Q: What is the target?

A: CsoR, a copper-sensing transcriptional repressor from cyanobacteria. The site is a largely helical surface near the chain's C-terminus, with a hydrophobic strip bordered by charged side chains.

Q: The target sequence is MNGTSKQNEPILSDSNDTKISEPNHNHTHSTHDHVHSEESLRKIVNRLSRIEGHIRGIKSMVQQNTPCPDVLLQIAAVRGAIDKVARIVLDEHLTECVARAAKDGNIDAEMEELKAALDRFLP

The starting 64-residue minibinder is MDDYQRRELEILLSFYRRMKKIAKDEGSEKLARKFAELIIYSGRKITRNNPELFREFIEELESQ

Modelled complex:
């Protein structure tokens, strides 16, 4: 409810709206992290956009006093769609970890990366 | 209305099937073993308050 009090999303679009001067040193990513998946990103974003619309529809159903069983059915469908997005994200992460292990042979480090991802998603 | 834990385990099993295929395609028993260790670790966390569900999960892993 209070979220509305500050709904300005900054999408304002300044293309370098990274905060100001961030500490800078763009040193983080190597290029391969970056490049891998424009198409994968769009696939995930498209699925999330459909989920967003689905959730909006559930809000309308509740506002119109749709019977609880029908609302619960839609909630379950959204949960399944979210699970599918998670599987795609984990699968891409797995693929990246295996590629790095093949490149530099450090399987143990890559298992720690996978463990961290699973710990975050399945705490 | 089963548990939230069962849905998380289904995600984990799907992930494990993918891991097994990759380890097989790579011909790497070490990778297969590391993947299994990770999946067992995660399944144990998901079912930490439900040892019977953990046992079911392990039986399902062994049947894969």
């Amino acid at each position: 409810m209070n979220g509305t009090s500050k709904q300005n999303e900054p999408i304002l679009s300044d293309s370098n709206d990274t905060k100001i001067s961030e500490p800078n040193h763009n040193h983080t990513h190597s290029t391969h992290d970056h490049v891998h998946s424009e198409e994968s990103l769009r696939k995930i974003v498209n699925r999330l956009s459909r989920i967003e619309g689905h959730i909006r529809g559930i809000k309308s159903m509740v506002q119109q006093n749709t019977p609880c069983p029908d609302v619960l059915l839609q909630i379950a469908a959204v949960r399944g769609a979210i699970d599918k997005v998670a599987r795609i994200v984990l699968d891409e992460h797995l693929t990246e970890c295996v590629a790095r292990a093949a490149k530099d042979g450090n399987i143990d480090a890559e298992m720690e990366e996978l463990k961290a991802a699973l710990d975050r998603f399945l705490p | 209305m089963d548990d939230y834990q069962r849905r998380e385990l289904e995600i984990l099993l799907s992930f494990y099937r993918r891991m097994k295929k990759i380890a097989k395609d790579e011909g790497s028993e070490k990778l297969a073993r590391k993947f299994a260790e990770l999946i067992i670790y995660s399944g144990r966390k998901i079912t930490r308050n439900n040892p019977e569900l953990f046992r079911e999960f392990i039986e399902e892993l062994e049947s894969q």

How do they meet?

A: Two binder helices lie against target L90, L94, V98, M111, L114, L118 and L122. Every target residue discussed here is numbered 79 or higher, and all mutations are in the binder. Structures and binding changes alike are computed predictions, not measurements.

Q: In I11V+K30E+Y41S, the original I11 touches target D83, R87 and F121, K30 touches I107, and Y41 touches K115. Is my colleague right that it binds more poorly than the starting design?

A: Yes, it is predicted to be weaker. V11 loses D83, while E30 and S41 only graze their partners. Three shorter side chains probably cover too little of the target.

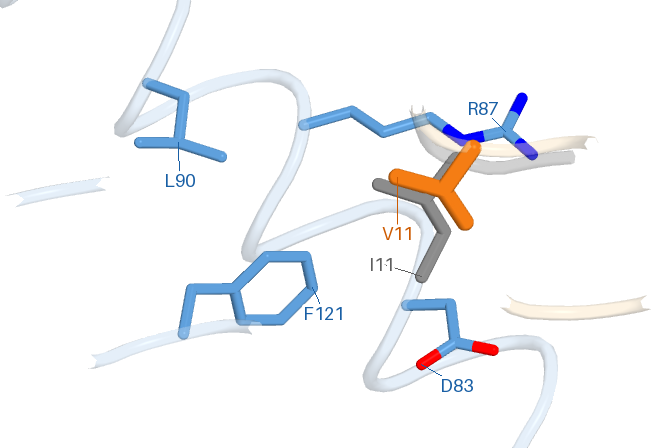
I11V near target D83, R87 and F121, with the old side chain gray, the new one orange and target residues blue. These views use one predicted model apiece and draw its polar contacts as dashes; the text counts only contacts that most of the models share.

Q: Take E8L+S14V+R18Y, all in helix 1. E8 touches target L122, S14 grazes R87, and R18 forms a salt bridge with D91. Better or worse than the starting design?

A: Worse, in the prediction. L8 adds P123, V14 meets R87, and Y18 touches D91 and L94 and hydrogen-bonds to T95. The salt bridge goes, as does binder L12's contact with L118, but the contacts offer no clear cause.

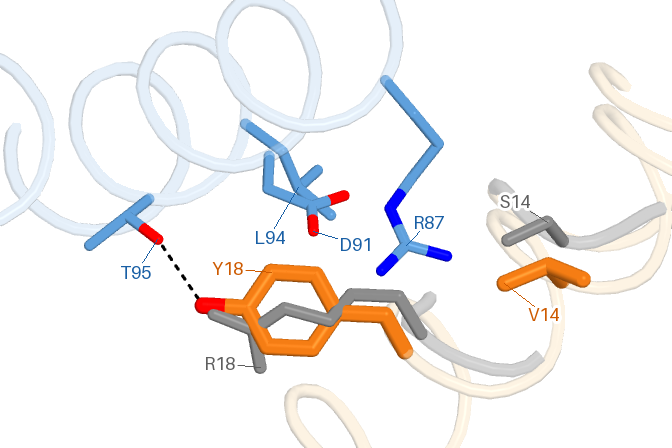
R18Y and S14V with target R87, D91, L94 and T95.

Q: E8F+F15K changes the glutamate on target L122 and the ring lying against L90, L94 and L118. Is it a stronger binder?

A: No, it is predicted to be far weaker, with no reliable binding arrangement. Burying a lysine's charge among three leucines is a likely problem, though E8F may contribute.

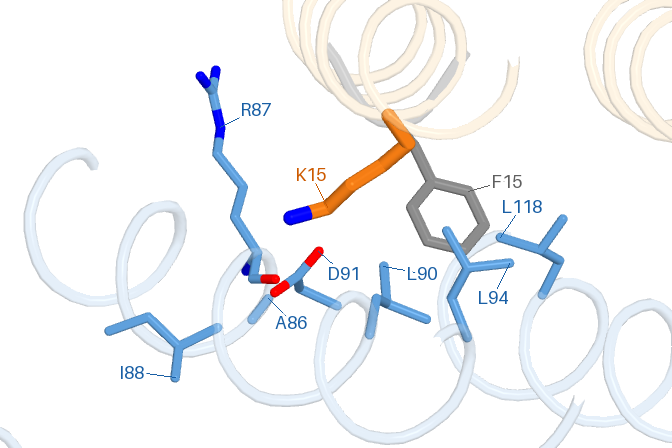
F15K laid onto the earlier design's pose, near target L90, L94 and L118.

Q: In E26K+K45R, E26 grazes target V98, while helix 2's K45 pairs with D119 and touches P123. My colleague expects weaker binding. Does that hold?

A: Yes, the prediction is weaker. K26 reaches A102, and R45 keeps its partners while hydrogen-bonding to the backbone of L118, L122 and P123. Elsewhere, R7 leaves R79 and I11 leaves D83. These mixed changes do not explain the drop.

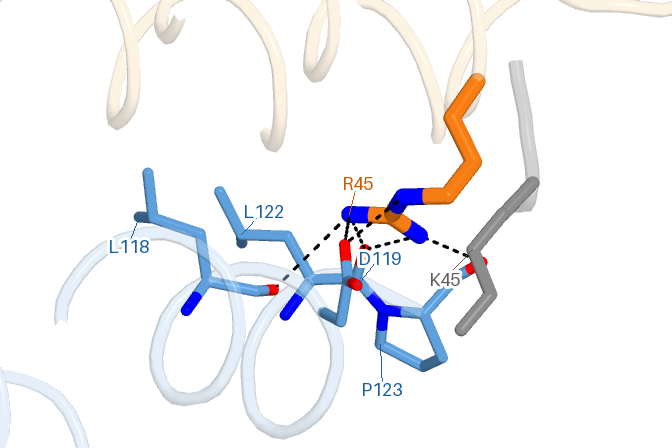
K45R with target L118, D119, L122 and P123.

Q: E8I+K45S alters the residues touching target L122 and pairing with D119. Would it bind better or worse?

A: Far worse, by prediction, and no trustworthy pose emerges. Serine cannot replace lysine's salt bridge, so this end of the interface may lose an anchor, although I8 could share the blame.

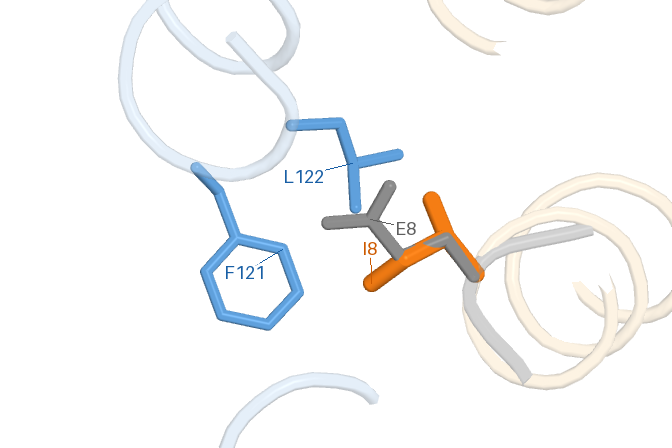
E8I laid onto the earlier design's pose, beside target F121 and L122.

Q: What about E8K+R18E+E29D? E8 touches target L122, R18 pairs with D91, and E29 has no consistent partner. Is it stronger?

A: Yes, it is predicted to be stronger, and becomes the current lead. K8 keeps L122 and hydrogen-bonds to the backbone of P123, the last residue shown, where a positive charge may be welcome. E18 only skims the target, and D29 still has no partner. Meanwhile I11 gains L122, F15 gains R87, and S14 hydrogen-bonds to R87. Helix 1 may sit better, but no single mutation can take the credit.

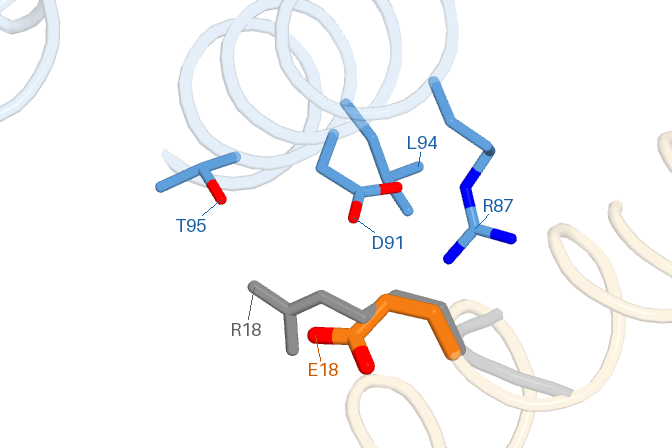
R18E with target R87, D91, L94 and T95.

Q: From that lead comes F15L+E18R. F15 touches target R87, L90, L94 and L118, and E18 grazes R87, D91 and L94. Does it bind more poorly, as my colleague thinks?

A: Yes, its predicted binding is poorer. R18 regains the D91 salt bridge, but L15 loses R87 and the S14 hydrogen bond disappears. Restoring the charge pair apparently does not offset the looser fit around R87.

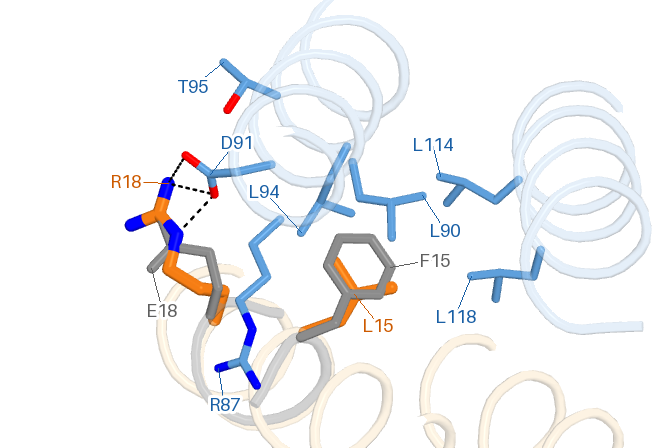
F15L and E18R with target R87, L90, D91, L94 and L118.

Q: L31A+Y41I lies in helix 2, where L31 touches target V98 and I107 and Y41 touches K115. Better or worse than the current lead?

A: Far worse in the prediction, and the binder shifts. A31 touches A102 instead, I41 has no lasting contact, and I11 loses D83 and F121. Trimming two separated supports probably lets the helix slide.

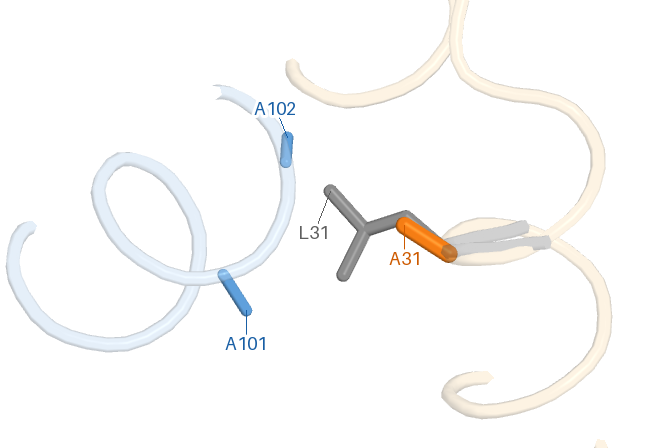
L31A near target A101 and A102, with the old binder laid onto the new pose.

Q: In R7K+I22V, R7 rests against target R79 despite their like charges, and I22 touches L94 and V98. Is this mutant stronger?

A: No, it is expected to be much weaker. K7 has no regular partner, V22 keeps only V98, and M19 also leaves L94. Valine may be too short to cover the hydrophobic strip.

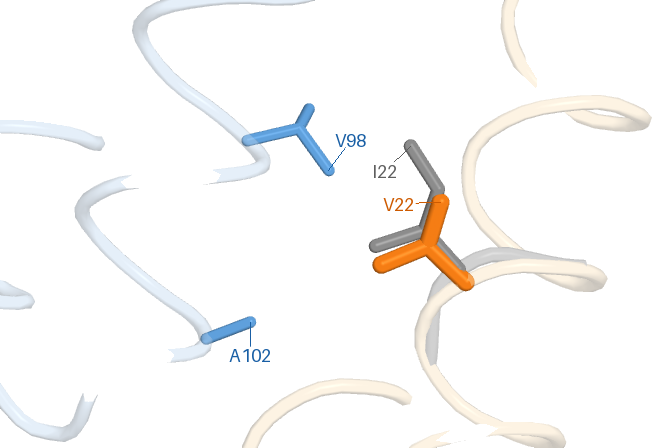
I22V near target V98 and A102, with the old binder laid onto the new pose.

Q: F15M+K34R+L38Q changes the ring among the target's leucines, the lysine touching I107 and M111 and pairing with D108, and the leucine on L114, K115 and L118. Is my colleague right to expect a loss?

A: Yes, a large predicted loss. M15 loses L94, R34 keeps its salt bridge but loses I107, and Q38 trades L114 for M111. A polar amide in this greasy patch is plausibly costly, as is losing the ring.

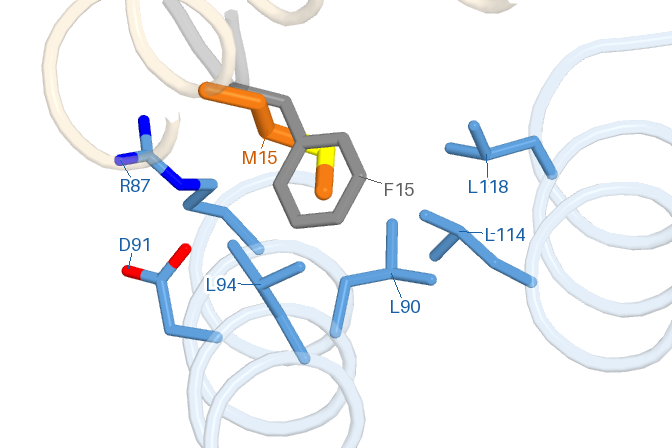
F15M with target R87, L90, L94 and L118.

Q: In K30E+Y41S+S42I, K30 touches target I107, Y41 touches K115, and S42 grazes L118. Would binding be better or worse?

A: Far worse, as modelled. E30 keeps I107 and I42 settles against L118, but S41 hardly reaches K115 and L12 loses L118. K30E and Y41S also appeared together in an earlier weaker mutant, which casts suspicion on that pair.

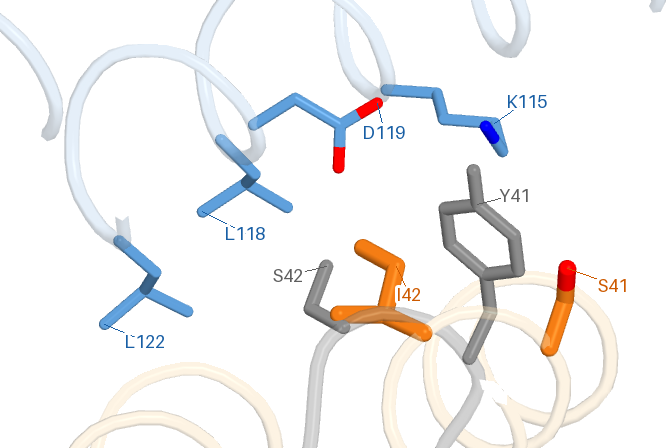
S42I and Y41S with target K115, L118, D119 and L122.

Q: R7M+I11V+L12M changes helix 1's contacts with target R79 at position 7, with D83, R87, F121 and L122 at 11, and with L118 and L122 at 12. Is it stronger?

A: No, it is predicted to be far weaker. M7 moves to G80 and D83, and M12 adds F121, but V11 loses D83 and L122, and K8 leaves L122 too. Thinner packing around L122 may be responsible.

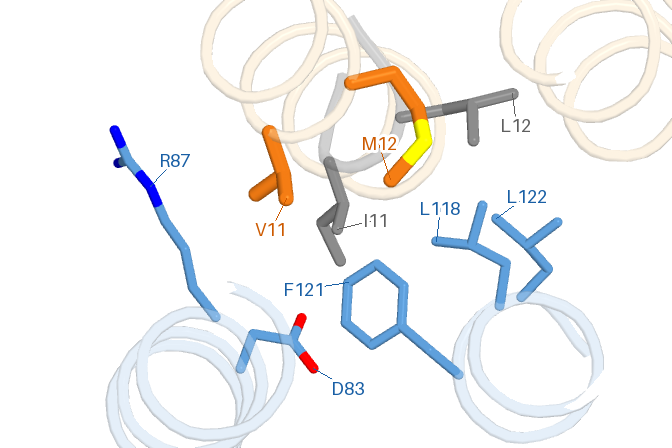
I11V and L12M with target D83, R87, L118, F121 and L122.

Q: F15M+Y41E replaces the rings on the target's leucine cluster and on K115. My colleague suspects poorer binding. Is that so?

A: Yes, far poorer in the prediction. M15 keeps only L90 and L118, and E41 forms no stable contact despite the nearby lysine. Flexible chains seem to be poor substitutes for these broad rings.

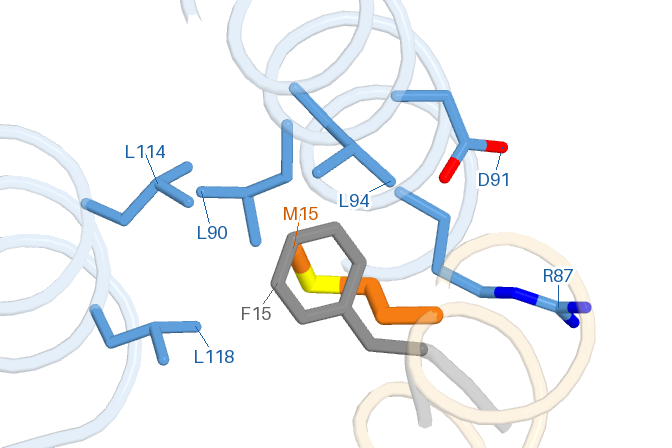
F15M with target R87, L90, L94 and L118.

Q: In R7K+F15L+S42K, R7 touches target R79, F15 touches R87 and three leucines, and S42 grazes L118. Better or worse?

A: Neither; predicted binding is about the same, so the lead stays. K7 loses R79 and L15 loses L94, while K42 pairs with D119, touches L122 and hydrogen-bonds to its backbone. Those gains may balance the losses. R7K is tolerated here, which points toward I22V in the earlier pairing.

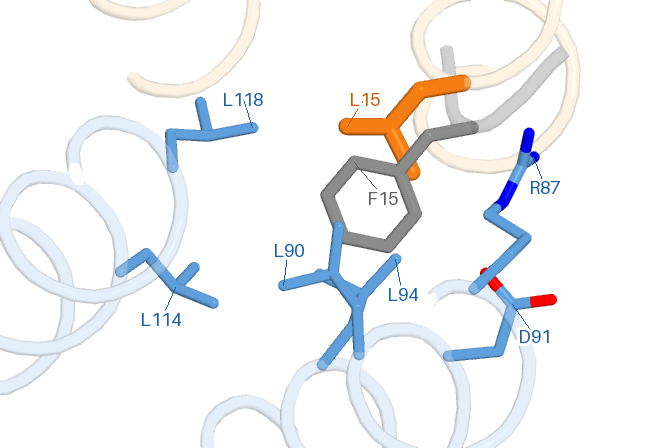
F15L with target R87, L90, L94 and L118.

Q: R7V+F15W shortens the residue on target R79 and enlarges the ring among L90, L94 and L118. Is it stronger?

A: No, the prediction is far weaker. W15 adds L122 and a hydrogen bond to D91, but V7 has no steady partner and I11 loses D83 and F121. The larger ring may displace its neighbors, though V7 could also matter.

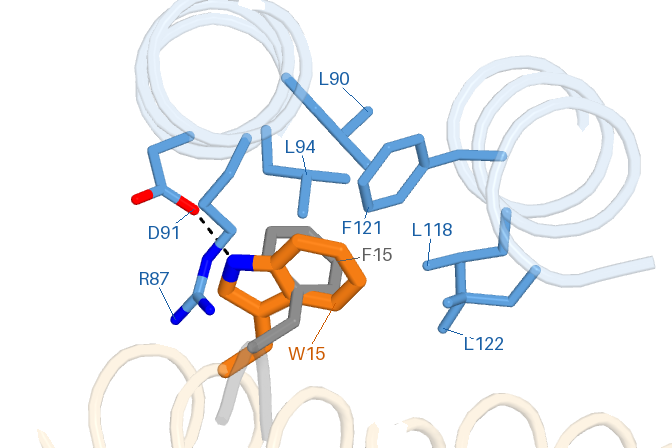
F15W with target R87, L90, D91, L94, L118 and L122.

Q: F15Y+Y41F adds a hydroxyl to the ring among the target's leucines and removes one from the ring on K115. Is it weaker, as my colleague believes?

A: Yes, much weaker by prediction. Y15 hydrogen-bonds to R87 and D91, and F41 keeps K115, yet I11 again loses D83 and F121. Accommodating the new hydroxyl may pull helix 1 out of place, although neither mutation appears alone.

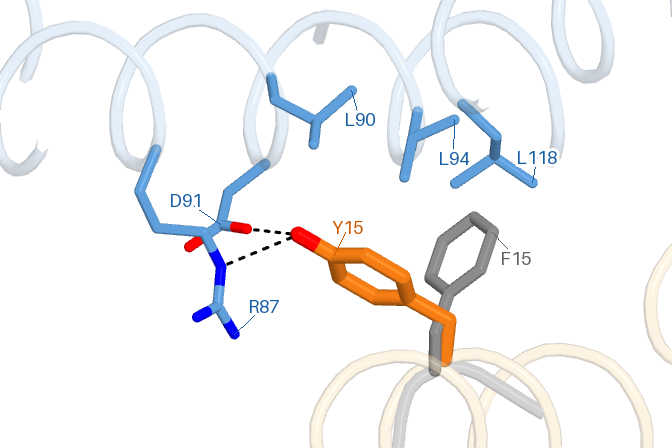
F15Y near target R87, D91 and L94, with the old binder laid onto the new pose.

Q: In I22L+S42K, I22 touches target L94 and V98, and S42 grazes L118. Better or worse than the current lead?

A: Better, in the prediction, so it takes over. L22 keeps both partners, and F35 gains V98 and L114. K42 lies along L118 and L122, pairs with D119 and hydrogen-bonds to L122's backbone. Lysine's greasy stem and charged tip seem to suit this boundary, and leucine may help too.

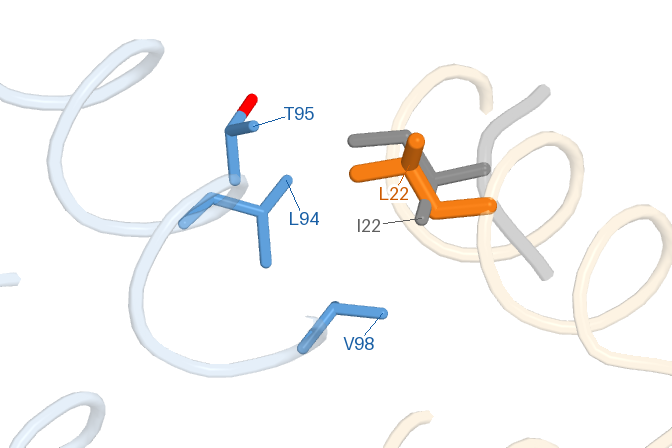
I22L with target L94, T95 and V98.

Q: Which design is best overall?

A: The one carrying E8K+R18E+I22L+E29D+S42K, with a confidently modelled interface and far better predicted binding than the start.

Its sequence is MDDYQRRKLEILLSFYREMKKLAKDEGSDKLARKFAELIIYKGRKITRNNPELFREFIEELESQ

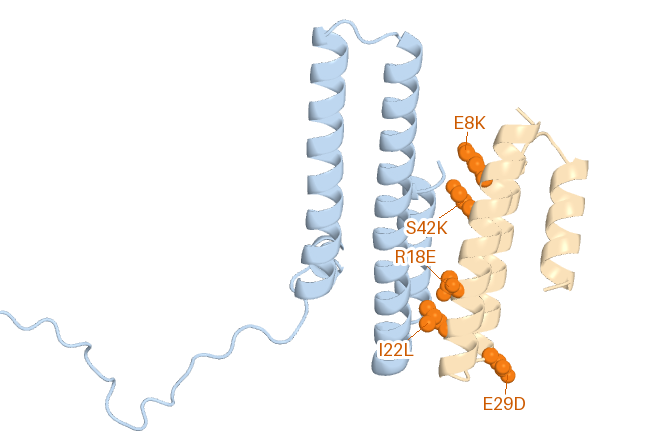
The final complex, with the target pale blue, the binder pale orange and side chains that differ from the start as orange spheres.

Q: What does this target want from a binder?

A: The predictions favor close hydrophobic coverage of the strip: F15 among target L90, L94 and L118, I11 and L12 around L122, M19, L22 and L31 along L94 and V98, and F35 and L38 over L114. At the edges they favor lysines: K34 for target D108, K42 and K45 for D119, and K8 for the P123 backbone. Y41 rests on target K115, and S14 hydrogen-bonds to R87, while a salt bridge to D91 appears dispensable.

Most mutations come in groups, so individual effects remain inferences. Still, the predictions argue against shrinking positions 11, 22, 31 or 41, putting polar groups at 15 or 38, and enlarging F15. Extra hydrogen bonds seem to offer little when the surrounding packing suffers.